The binder, a nanobody, covers a patch of helix, strand and loop on the anti-sigma factor antagonist from Streptosporangiales. This surface mixes charged and hydrophobic side chains with exposed backbone. Nothing here has been made or measured: all structures and outcomes are computed.

Target sequence: MPMTTDESTYELPGGGTPDWLTVRVEERDGHAVVRLDGELDLLTRPLLSAACDDLLSRGVRRIVIDATGLSFSDCAGLSALLGVRREAWRRGGSLVLTGVHGMPARLLAITGAAATLLPAETTGPAQAVGE

Starting binder: ELQLVESGGGLVQAGGSLTVSCAASGDVSHITGMGWSRQAPGKERELVAEIHRNGGADYADTVKGRFTISRDNAKNTLYLQMNSLKPEDTAMYYCAAEDRARGGPGYLHWGQGTQVTVSG

Here is the predicted structure of the unmutated complex.
Amino acid sequence: MPMTTDESTYELPGGGTPDWLTVRVEERDGHAVVRLDGELDLLTRPLLSAACDDLLSRGVRRIVIDATGLSFSDCAGLSALLGVRREAWRRGGSLVLTGVHGMPARLLAITGAAATLLPAETTGPAQAVGE
Amino acid sequence: ELQLVESGGGLVQAGGSLTVSCAASGDVSHITGMGWSRQAPGKERELVAEIHRNGGADYADTVKGRFTISRDNAKNTLYLQMNSLKPEDTAMYYCAAEDRARGGPGYLHWGQGTQVTVSG
Repeated sequence: MPMTTDESTYELPGGGTPDWLTVRVEERDGHAVVRLDGELDLLTRPLLSAACDDLLSRGVRRIVIDATGLSFSDCAGLSALLGVRREAWRRGGSLVLTGVHGMPARLLAITGAAATLLPAETTGPAQAVGE
Repeated sequence: ELQLVESGGGLVQAGGSLTVSCAASGDVSHITGMGWSRQAPGKERELVAEIHRNGGADYADTVKGRFTISRDNAKNTLYLQMNSLKPEDTAMYYCAAEDRARGGPGYLHWGQGTQVTVSG
């Protein structure tokens, strides 16, 4: 029997979020995966924040943000990622970002946020993350 | 198993200073970040300060300029130097360590806490 995943697109109560970011949530095996597709910026970041807050409020303690589909982020998007990680910690959980590449990966490298958001790597120069 | 033990809490007068510490032992190999949170009676737990693998630190606005987080990697010990203490800093202070081992979701560990009481 093949493994099936239950993945759903997250929608803000009341709507109003621009359509250039899609957030899909899948809960599995003691954690949740939050898949980002599109662009994370000031206007779209409420979708990410609300999705992660909903998970944490329901008792999810371990969140993986899958940024494979994330094509763009600015500093407001980065602030949202750091904010949801901070909220996870507040609730006794953890959040890690994976699959980041391209422009968003460069933003993490320039700002030093890779150390905060990305998985642990082999000890050595920090530039090994993300690529 | 990772163990976190806080110490250094106590009673201090407003305007005074206190340093709390957290010793990490056991499986420390995948710790990627450490921090301090606090919880006052009847309040939600709040993140006070954290220090990242690259040495950068972040602080809650309520403690910025007064508190300093640092880490001694050789001793696996985290410190929080608290200056210019106010009665509203009274809380149980908890050490936290995040394990973000490659290949999976992370895991956050907490200590049992150390009480800081600021009178004045």

Numbering runs sequentially along each chain and follows no antibody scheme. Each mutant is built on the working design, the best binder so far, and compared with it.

## Mutant 1: position 107

Y to T at position 107 is likely a setback. In CDR3, Y107 only grazes target S94, and the threonine mutant cannot be placed reliably, so the contacts do not explain the loss. Tyrosine stays.

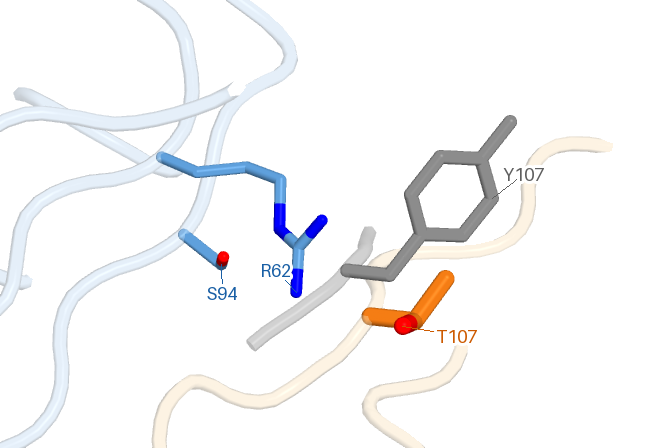
Y to T at position 107, with the old side chain gray, the new one orange, and target R62 and S94 blue. The close-ups each come from a single predicted structure, whose polar contacts are dashed; the text follows the consensus of the predictions, so the two can differ.

## Mutant 2: position 98

Change E to Q at position 98 and predicted binding ends up much weaker. This CDR3 glutamate forms a salt bridge with target R85, packs against and hydrogen-bonds to W89 and S94, and bonds to the L95 backbone. Glutamine yields no dependable bound structure. It has nearly the same shape, which suggests that the negative charge matters. We keep glutamate.

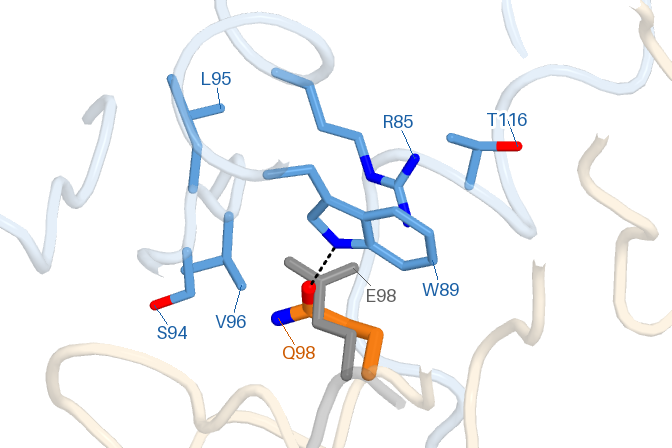
E to Q at position 98, with target R85, W89, S94 and L95.

## Mutant 3: position 50

With E changed to D at position 50, the binder is expected to prove inferior. E50, in CDR2, makes a second salt bridge to target R85. Aspartate retains the charge but is one methylene shorter and may not reach, although the mutant's placement is too uncertain to confirm this. E50 remains.

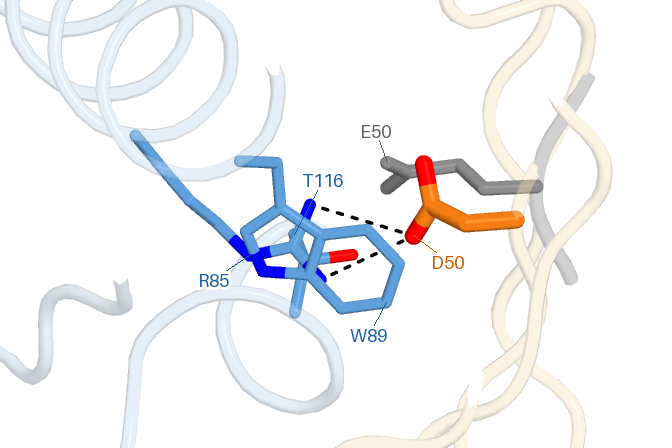
E to D at position 50, with target R85, W89 and T116.

## Mutant 4: position 33

G to R at position 33 is likely a major setback. The CDR1 glycine lies just within reach of target W89, and with arginine no convincing complex emerges. A long, positive side chain plausibly crowds this spot and repels target R85. The substitution is dropped.

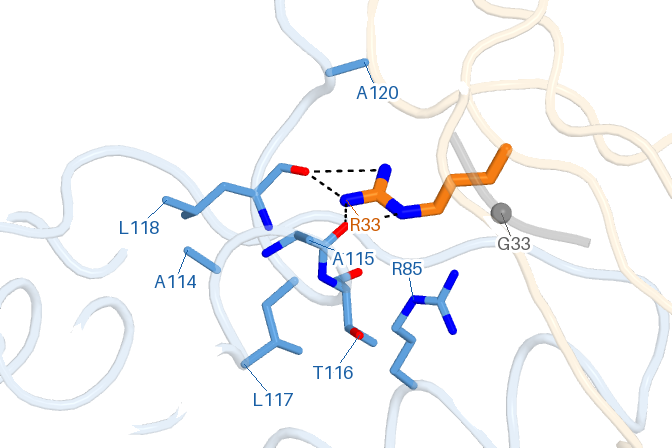
G to R at position 33, with target R85, A115 and T116.

## Mutant 5: position 98

Switch E to F at position 98 and the modelled binder ends up far weaker. Its position on the target is unresolved. Phenylalanine might seem a natural partner for target W89, but its ring can supply neither glutamate's salt bridge nor its hydrogen bonds. Glutamate stays.

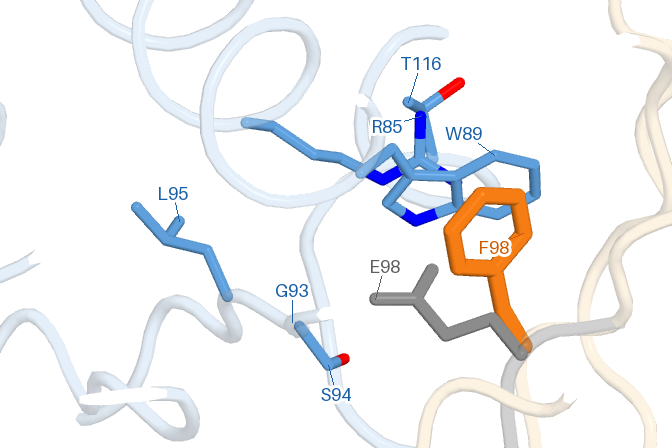
E to F at position 98, laid onto the working design's pose, with target R85, W89 and S94.

## Mutant 6: position 98

With E changed to A at position 98, the binder is predicted to prove far inferior. Again there is no trustworthy complex. Alanine is too small to crowd anything, so losing glutamate's polar network around target R85 is the simplest explanation for all three replacements. The working design is unchanged.

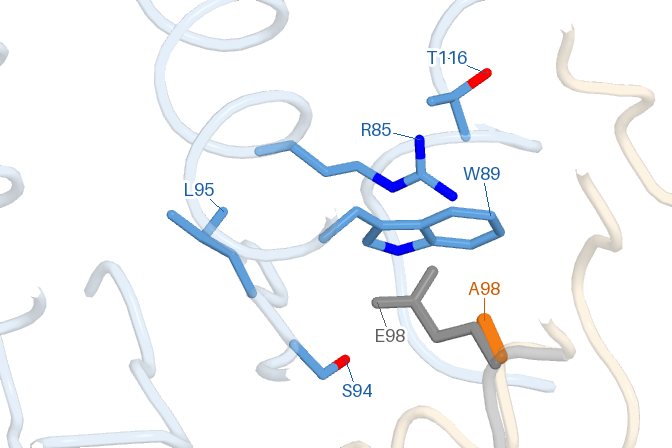
E to A at position 98, laid onto the working design's pose, with target R85, W89 and S94.

## Mutant 7: position 102

R to P at position 102 is likely an improvement. The CDR3 arginine only brushes target P119, A120 and E121, whereas proline rests against A120 and T122 in that loop. Binder H30 also gains contact with target A120. Proline's compact ring may fit better while stiffening CDR3. P102 joins the working design.

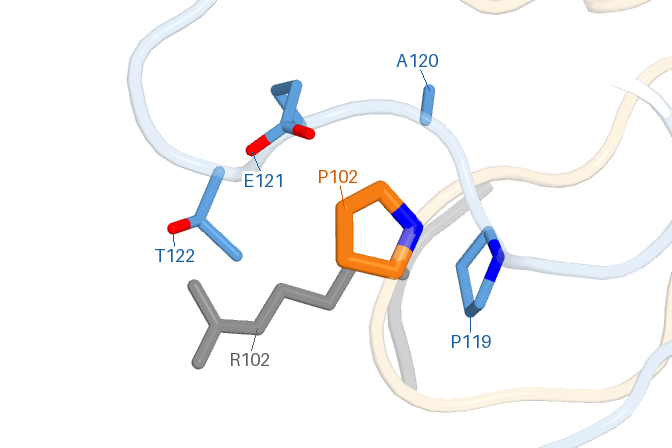
R to P at position 102, with target P119, A120, E121 and T122.

## Mutant 8: position 107

Change Y to T at position 107, now alongside P102, and computed binding ends up much weaker. Both side chains merely skim target R62 and S94, but their surroundings differ. The backbone hydrogen bond from binder G106 moves from target R62 to S94, and binder E98 loses its own bond to S94. Tyrosine may therefore help hold CDR3 in shape, which would also fit the earlier result. We retain it.

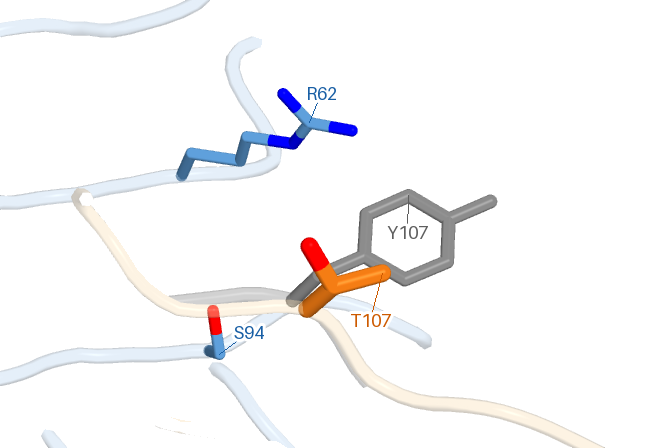
Y to T at position 107, with target R62 and S94.

## Mutant 9: position 33

With G changed to S at position 33, the binder is expected to prove superior. Where glycine offered almost nothing, serine hydrogen-bonds to target R85 and packs against W89. A small hydroxyl side chain seems to suit this space, even though binder P102 loses its packing against target A120 and T122. S33 is carried forward.

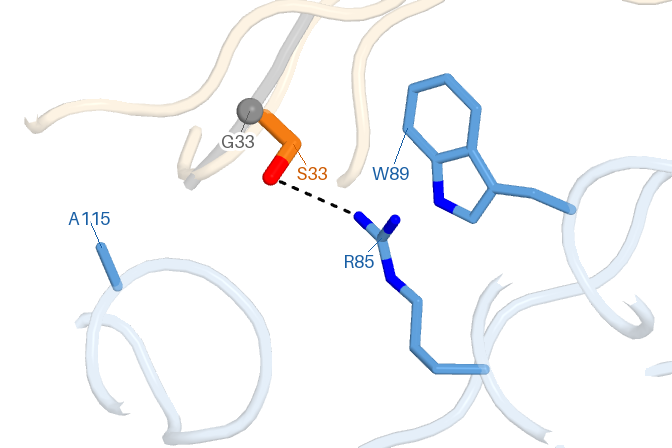
G to S at position 33, with target R85, W89 and A115.

## Mutant 10: position 52

H to F at position 52 is likely a step backward. Either ring at this CDR2 position lies against target T116. With phenylalanine, however, binder S33 loses its packing with target W89, as does binder R100 with target T116. The larger, nonpolar ring may displace its neighbors. Histidine stays.

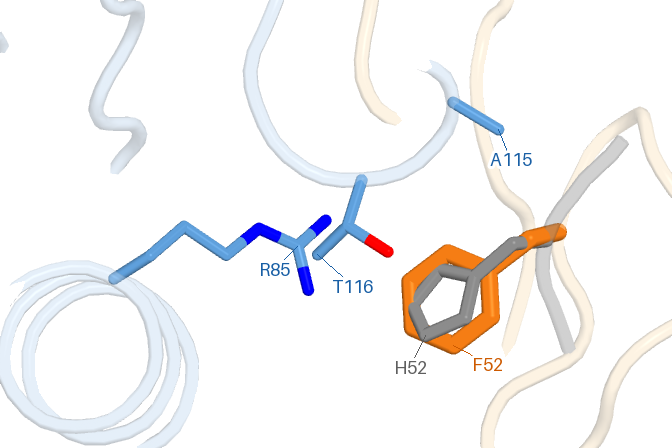
H to F at position 52, with target R85, A115 and T116.

## Mutant 11: position 98

Switch E to Q at position 98, with S33 and P102 present, and the binder ends up far weaker in the prediction. Glutamate still engages target R85, W89, S94 and L95, while glutamine again leaves the binding mode undefined. The new serine's bond to R85 apparently cannot stand in for the charge. E98 is kept.

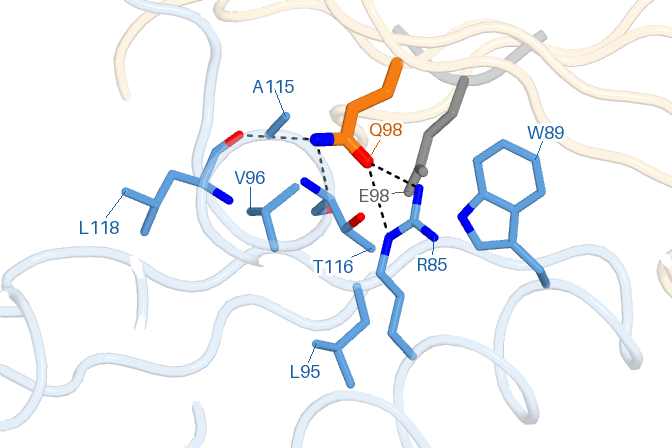
E to Q at position 98, with target R85, W89, L95 and V96.

## Mutant 12: position 100

With R changed to A at position 100, the binder is predicted to prove superior. This CDR3 arginine packs against target V96, T116 and L117 and hydrogen-bonds to the backbone of A115, T116 and L118, but it also brings a positive charge close to target R85.

Alanine gives up those contacts, preserves the backbone-to-backbone bond with target A120 and packs against P119. Binder T32 now meets target P119 too, while binder R53 gains packing with target A115 and a bond to the L118 backbone. Relief of repulsion, together with these new contacts, probably outweighs the losses. A100 enters the working design.

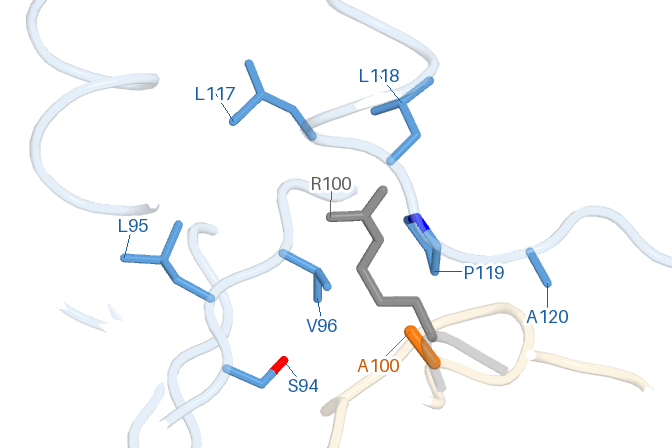
R to A at position 100, with target V96, L117, L118, P119 and A120.

## Mutant 13: position 33

S to F at position 33 is likely a large setback. Phenylalanine presses against target R85 and W89 but lacks serine's hydrogen bond. Binder E98 loses both its bond and its packing with target W89, and binder H52 loses its packing with target A115. As with arginine here, bulk appears to be the problem. Serine remains.

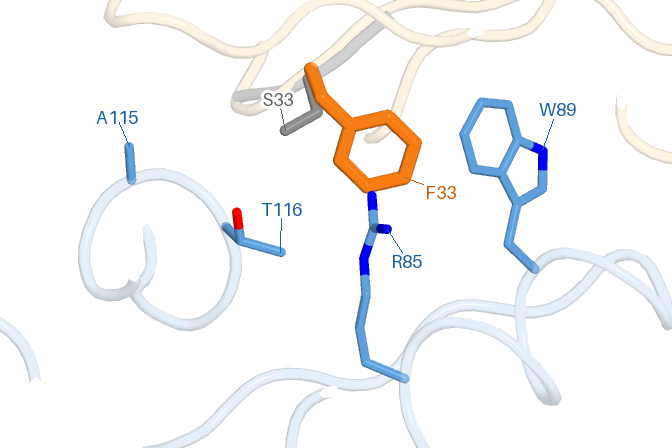
S to F at position 33, with target R85, W89, A115 and T116.

## Mutant 14: position 53

Change R to Y at position 53 and modelled binding ends up weaker. Both residues pack against target A115 from CDR2, but only arginine hydrogen-bonds to the backbone of target L118 and P119. Binder P105 also loses its packing with target V64. Arginine's flexible reach and multiple donors probably suit exposed carbonyls better than a single hydroxyl does. We keep R53.

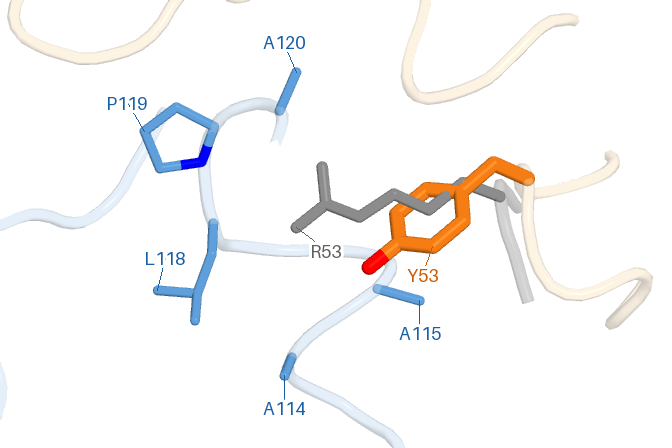
R to Y at position 53, with target A115, L118 and P119.

## Mutant 15: position 102

With P changed to K at position 102, the binder is expected to prove far inferior. In the working design, proline once more rests on target A120, whereas the lysine mutant has no reliable placement. Lost loop rigidity may contribute, but flexible, positive arginine did allow a complex, so the size of the drop is unexplained. Proline stays.

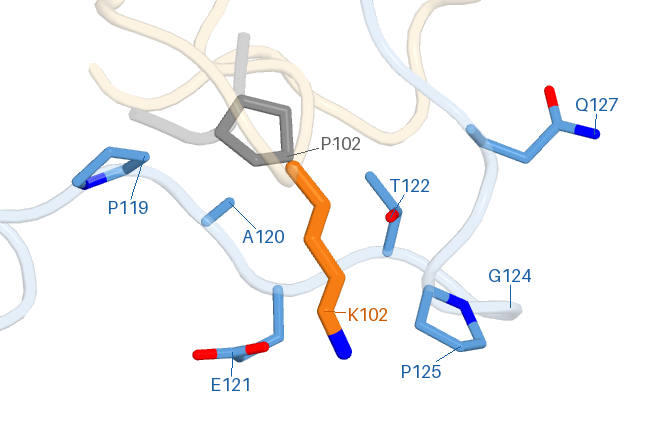
P to K at position 102, with target P119, A120, E121 and T122.

## What this target wants

The best design carries G to S at position 33, R to A at position 100 and R to P at position 102, and is predicted to be far better than the starting binder.

Final binder: ELQLVESGGGLVQAGGSLTVSCAASGDVSHITSMGWSRQAPGKERELVAEIHRNGGADYADTVKGRFTISRDNAKNTLYLQMNSLKPEDTAMYYCAAEDAAPGGPGYLHWGQGTQVTVSG

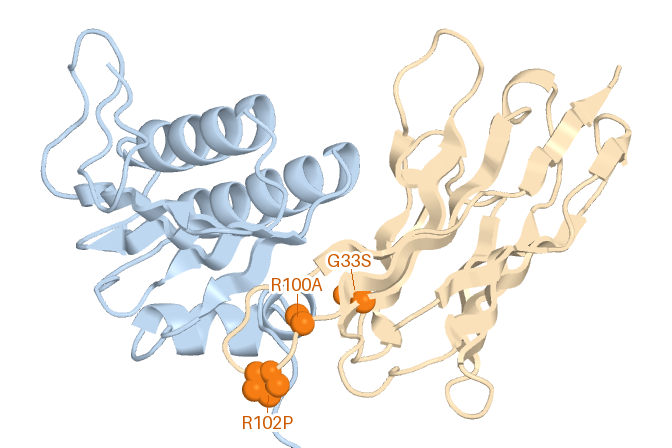
The whole final complex, with the target pale blue, the binder pale orange and the side chains that differ from the start as orange spheres.

The predictions favor a binder organized around target R85 and W89. They call for glutamates at binder positions 98 and 50 to pair with R85, and a small hydrogen-bonding serine at 33. Binder L47, A96 and L108 add nonpolar packing around W89, though these positions are never varied.

Along the target stretch from A115 to A120, the models prefer a binder with histidine at 52, arginine at 53 to bond with backbone, small neutral alanine at 100 and proline at 102. They also favor tyrosine at 107, possibly as support for CDR3.

The changes to avoid, on these predictions, are removing the charge at 98, shortening the glutamate at 50, adding bulk at 33 and placing positive charge beside target R85, even when that side chain makes extensive contacts.